The target is an ArsR family transcriptional regulator from Natrialbaceae.

Target sequence: MPVEFPPSEDDADLERVVTVLDDAACRKILSTLEEPMSANEIAAAAELPLSTTYKKLDLLSEASLVRETAAIRPDRHRTSRYVADFTEIAIDLDEERTLQVSIDRSNSRKTDIWAEIAADFSQ

Starting minibinder: PLFSFRLRRDRAAGKLVASATFRDDDDDDDDDDDEVARRLARLLRVIRNIAAEGMAPDVTFVN

Predicted structure:
């Protein structure tokens, strides 16, 4: 029994983004993530249980709005840091009534790398 | 576009900024594209919640 045809990749991206934006905990995490933060720091700032925080960070990563920075920090920290991985999210309804999502990351990664370098110097 | 939503990171202000524009040119007899309508209704709820939370006060509606 076929369950369903898979949605297009654009539809799946749209659904993931809208789902996390519709989630109050996810919105609070995004507003907290002004700089690289560990899951413990995020949980404290967003006033969420740590287990909830990890689940929401997974959803945000699946939506491509958050990423782990472990691959950028070679200093063998045991705690991963998370960063917001977008400058702008855009959702448009065109004249053909098609919803499209795009995530603009320009300048986001250059700024995050610089902030991480500055944080390293403060150790 | 008939609808536009943006959520932008304003690193200088240290917060998220949302904006939305709606074009009000639909009749009451809209097409029954239920999936698009459901996604728009959900997104409108997101925008309303963001505004109520004070996280992104720059929401604009065009009638």

Every structure and outcome here comes from computation, and nothing has been measured.

## Trial 1: L7H/K15N

Against the target, L7H/K15N makes for a far worse predicted binder. The binder's L7, in its first strand, packs against target I89 and shares backbone hydrogen bonding with it, while K15 only grazes target E34. The variant cannot be placed reliably, so its contacts are unknown. A polar histidine in a greasy spot is the likelier culprit, and the starting design remains the baseline.

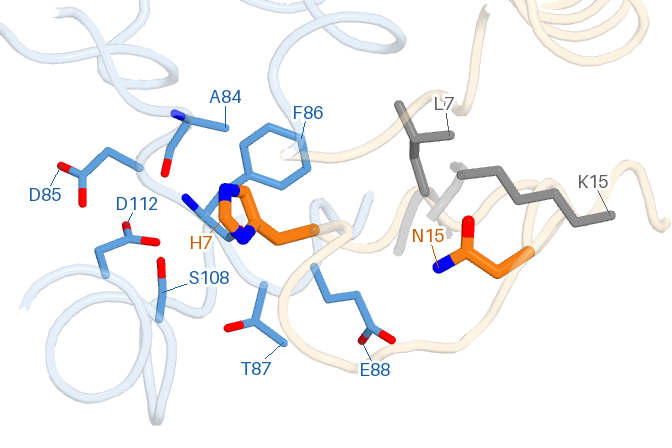
L7H/K15N laid onto the earlier pose near target F86, T87 and E88, with old side chains gray, new ones orange and target residues blue. The close-ups each come from a single predicted structure, whose polar contacts are dashed; some don't hold up in repeat predictions, and the text doesn't count them.

## Trial 2: R9F/E53D

Relative to the baseline, R9F/E53D lowers predicted affinity. R9, further along that strand, hydrogen-bonds to the backbone of target F86 and packs against target A84. Phenylalanine does neither. On the binder's second helix, the shorter D53 keeps its salt bridge to target R27, so the visible damage is at position 9.

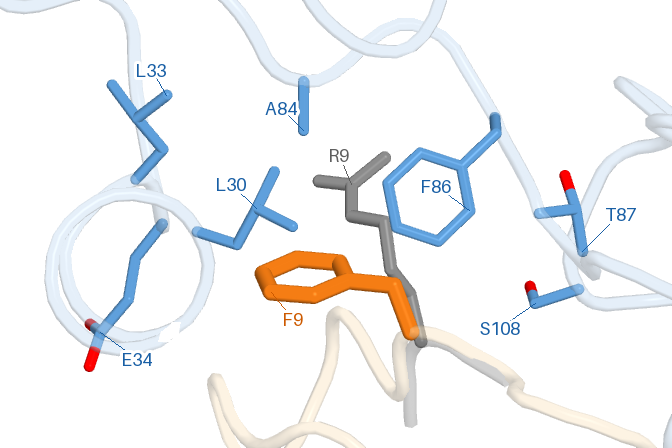
R9F beside target A84, F86 and T87.

## Trial 3: F3R/F5M

With F3R/F5M, modelled affinity slips. Both first-strand positions keep their backbone hydrogen bonds, but the packing that the rings provided against target L93 and I91 disappears. The binder's neighboring L2 also lets go of L93. Strand pairing here seems to need hydrophobic support.

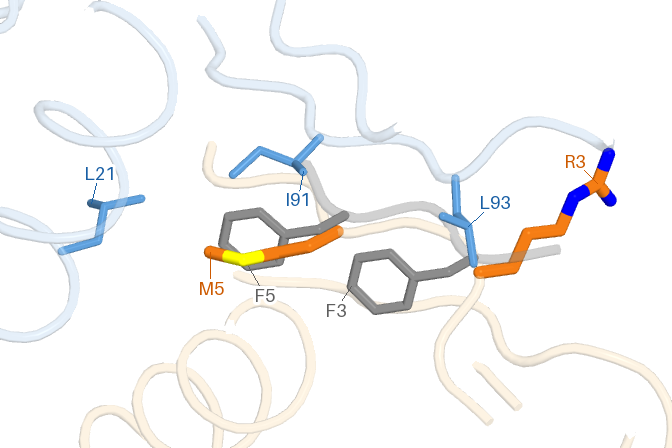
F3R/F5M with target L21, I91 and L93.

## Trial 4: L16I/E53I

L16I/E53I is expected to make a worse binder. From the binder's second strand, L16 reaches target L30, S31 and F86. Isoleucine, which branches closer to the backbone, reaches only L30. Uncharged I53 also gives up the salt bridge to target R27, and either loss could matter.

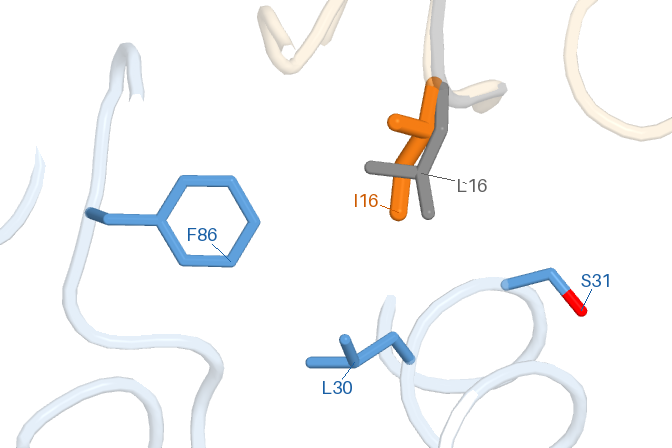
L16I with target L30, S31 and F86.

## Trial 5: K15R/R39H

K15R/R39H raises predicted affinity and becomes the baseline. Binder position 15 still only brushes target E34. On the second helix, H39 drops arginine's salt bridge to target D11, keeps its packing on target L14 and L99, and adds contact with V18 and a hydrogen bond to E15. A compact polar ring plausibly suits this hydrophobic patch with an acidic rim.

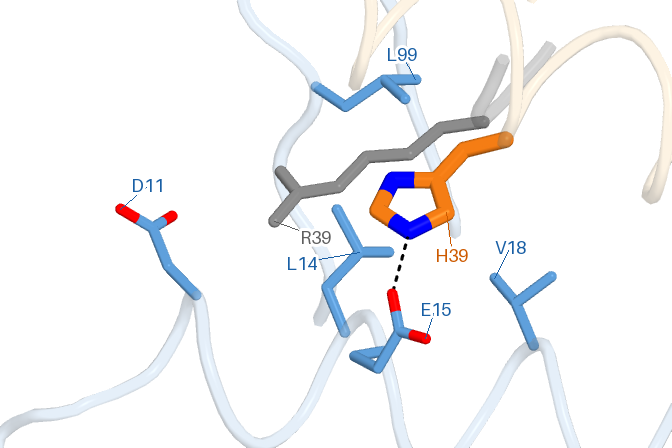
R39H among target D11, L14, E15, V18 and L99.

## Trial 6: H39F/E53A

Once H39F/E53A is made, computed affinity falls. F39 still lies against target L14 and L99, but it loses V18 and cannot hydrogen-bond to E15. A53 has no lasting contact in place of the salt bridge to target R27. With two polar links gone together, the blame can't be divided.

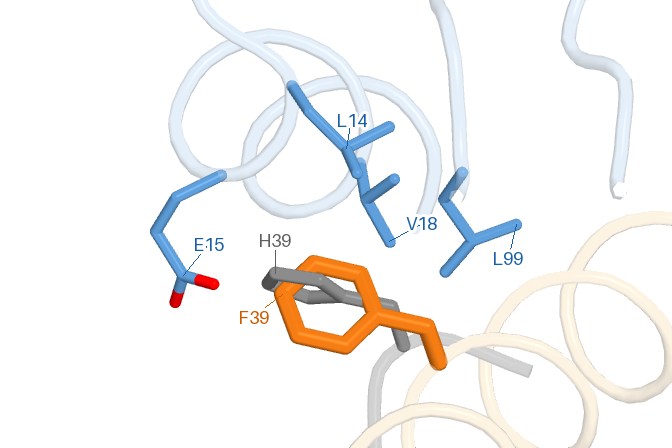
H39F with target L14, E15, V18 and L99.

## Trial 7: R6Q/R9Q

R6Q/R9Q gives a weaker predicted binder. On the first strand, neutral Q6 loses arginine's salt bridge to target D92 and its packing on A90. Q9, like phenylalanine before it, misses target A84 and the hydrogen bond to the F86 backbone. Arginine's reach and charge probably both help along this acidic edge.

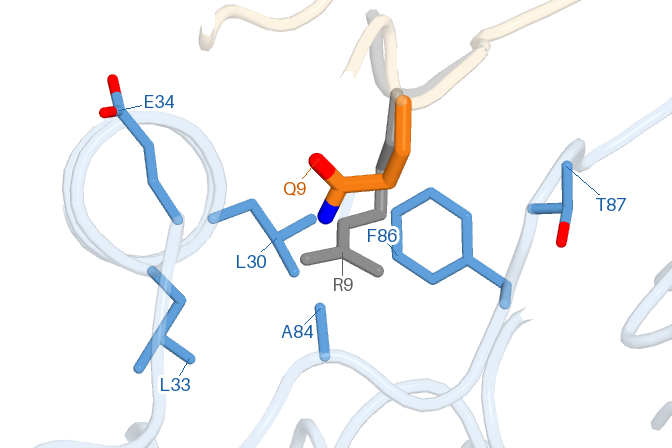
R9Q near target A84, F86 and T87.

## Trial 8: L16H/R42D

Compared with the baseline, L16H/R42D sharply lowers modelled affinity. The binder's R42, on the second helix, forms salt bridges with target E15 and D22 and a hydrogen bond with T19. Aspartate loses them all and puts a negative charge near D22. That repulsion likely hurts, though H16 also keeps only target L30 among leucine's partners.

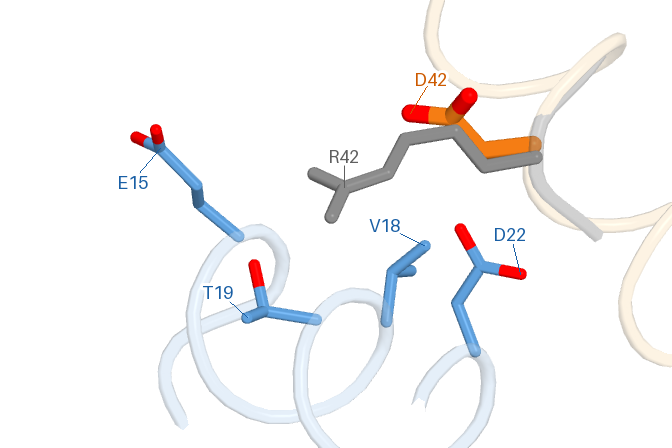
R42D facing target E15, V18, T19 and D22.

## Trial 9: P1I/E53R

Where P1I/E53R is made, predicted affinity drops. At the binder's N-terminus, isoleucine rests against target D92 just as proline does. R53 has no stable partner, and the charge reversal removes the attraction to target R27, which looks like the more probable cause.

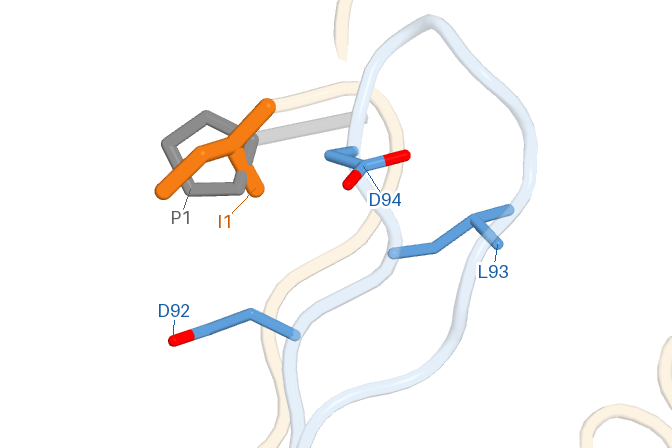
P1I next to target D92, L93 and D94.

## Trial 10: S4P/L16F

S4P/L16F makes for a worse binder in the prediction. Binder position 4 hardly meets the target either way, but proline fits poorly in strands, and the adjacent F3 loses its backbone hydrogen bond to target L93. The bulkier F16 keeps target L30 and F86 but misses S31.

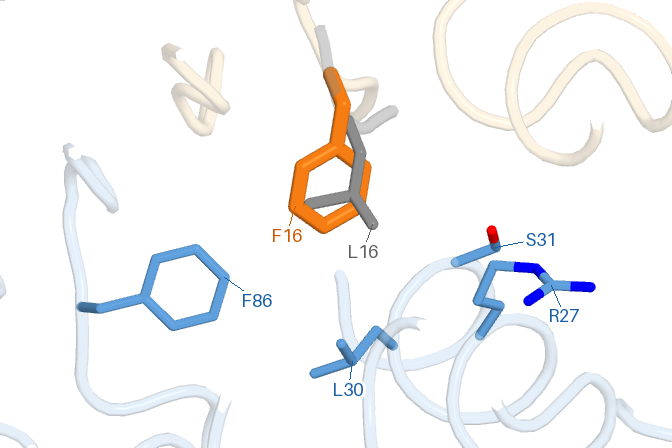
L16F with target R27, L30, S31 and F86.

## Trial 11: R23Y/V46F

R23Y/V46F reduces expected affinity. On the second strand, R23 only skims target E95, and tyrosine makes no lasting contact. On the second helix, V46 sits against target L21 and D22, whereas F46 trades D22 for R27. The ring may be too large, but the contacts offer no clear explanation.

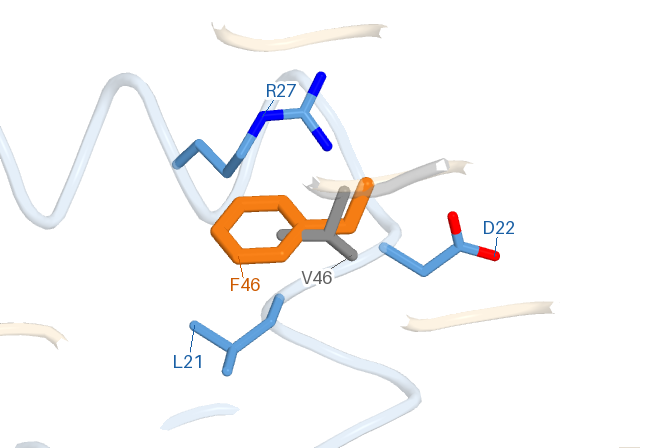
V46F with target L21, D22 and R27.

## Trial 12: V46A/M55L

With V46A/M55L, predicted affinity is roughly preserved, and the baseline stays. Even alanine reaches target L21 and D22, suggesting that a small side chain suffices at position 46. Binder position 55, in a loop, is at the fringe of the interface with either residue.

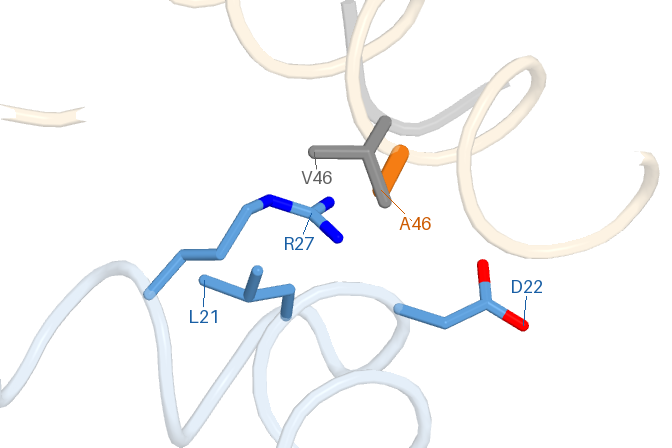
V46A with target L21, D22 and R27.

## Trial 13: L2M/F3G

L2M/F3G yields a poorer modelled binder. M2 reproduces leucine's contacts with target L93, D94 and E95. G3 keeps its backbone hydrogen bond but has no side chain to pack on L93. Arginine loses the same packing in trial 3, which points to a role for the phenyl ring.

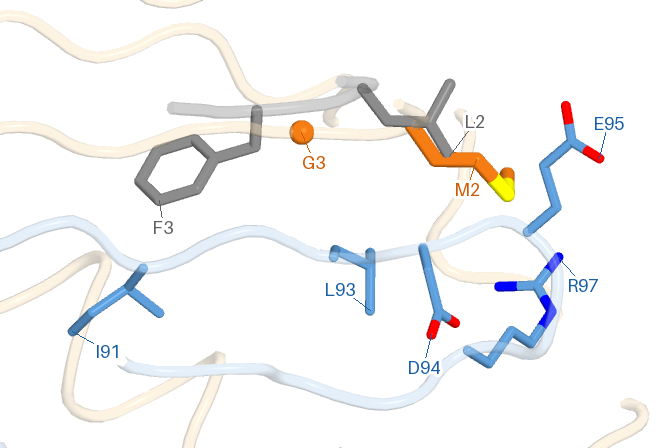
L2M/F3G along target L93, D94 and E95.

## Trial 14: G14R/I50L

G14R/I50L lifts predicted affinity above the baseline and is carried forward. On the second strand, G14 scarcely reaches target E34, while arginine packs against it and forms a salt bridge. On the second helix, L50 leans on target R27 as isoleucine does. The new charge pair is a plausible source of the gain, though it is never tested alone.

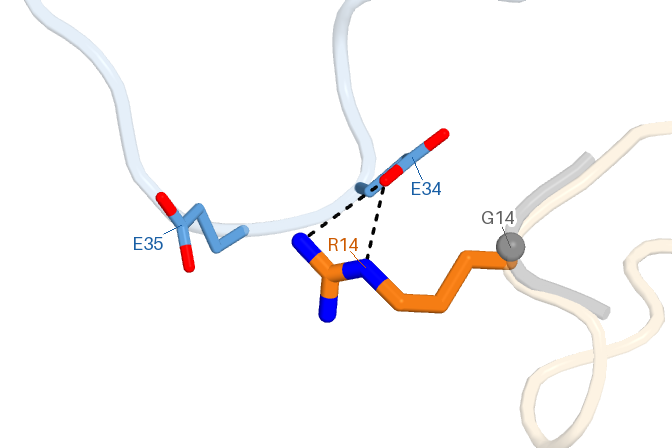
G14R beside target E34 and E35.

## Trial 15: D28A/L43I

Where D28A/L43I is made, computed affinity climbs, setting a new baseline. On the second helix, I43 keeps leucine's contacts with target V18 and I91 and adds L99, perhaps filling this hydrophobic patch better. Position 28, in the binder's first helix, has no lasting target contact, but removing an acid could help indirectly.

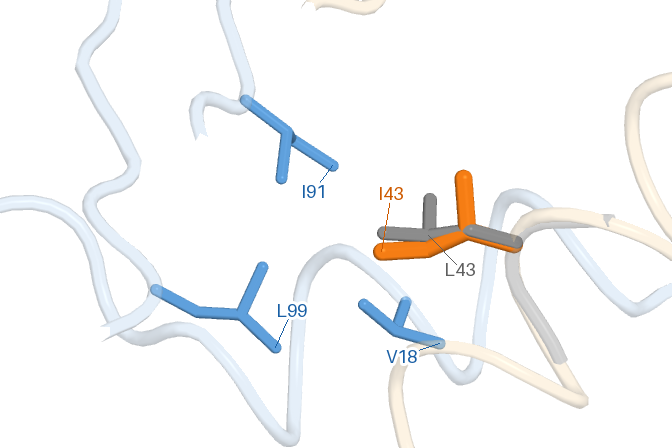
L43I against target V18, I91 and L99.

## Trial 16: D32E/H39W

D32E/H39W is predicted to make a worse binder. The binder's loop residue D32 forms a salt bridge with target R97, which the longer glutamate loses. W39 still covers target L14, V18 and L99 but, like phenylalanine, lacks the hydrogen bond to E15. Extra bulk appears not to repay these lost polar links.

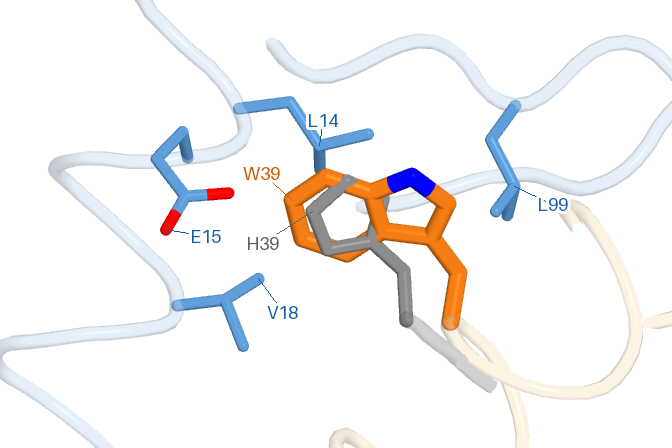
H39W with target L14, E15, V18 and L99.

## What the target wants

The best design comes from trial 15 and carries G14R/K15R/D28A/R39H/L43I/I50L. It is predicted to bind far better than the start, in a confidently modelled pose.

Final sequence: PLFSFRLRRDRAARRLVASATFRDDDDADDDDDDEVARHLARILRVIRNLAAEGMAPDVTFVN

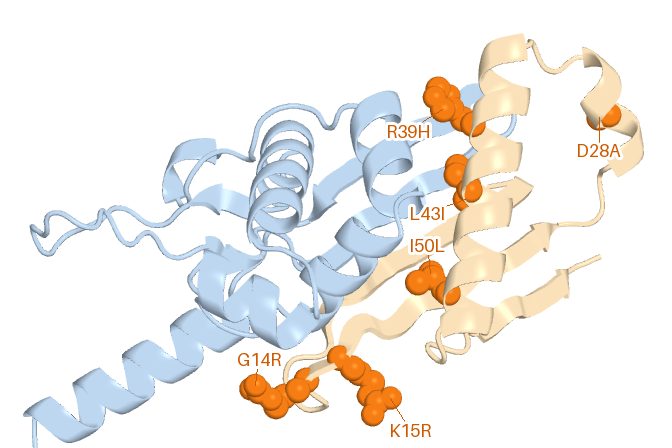
The final complex, with the target pale blue, the binder pale orange and the substituted side chains as orange spheres.

Substitutions always come in pairs here, so individual preferences are inferences. The predictions favor a binder strand paired with the target's T87 to L93 stretch, with hydrophobic F3, F5 and L7 against target L93, I91 and I89. Alongside, leucine at binder position 16 spans target L30, S31 and F86 more fully than any replacement tried.

On the binder's second helix, they favor a compact hydrogen-bonding ring at 39 and isoleucine at 43, over the patch formed by target L14, V18, I91 and L99. A small hydrophobic residue is enough at 46.

They also favor matched charges: binder arginines at 6, 14 and 42 facing target D92, E34/E35 and E15/D22 respectively, and binder D32 and E53 facing target R97 and R27. Binder R9 adds a hydrogen bond to the target's backbone.

The changes to avoid, by these predictions, are proline, glycine or polar replacements at the first strand's core, larger rings at 39 or 46, an acid at 42, and removing the negative charge at 53.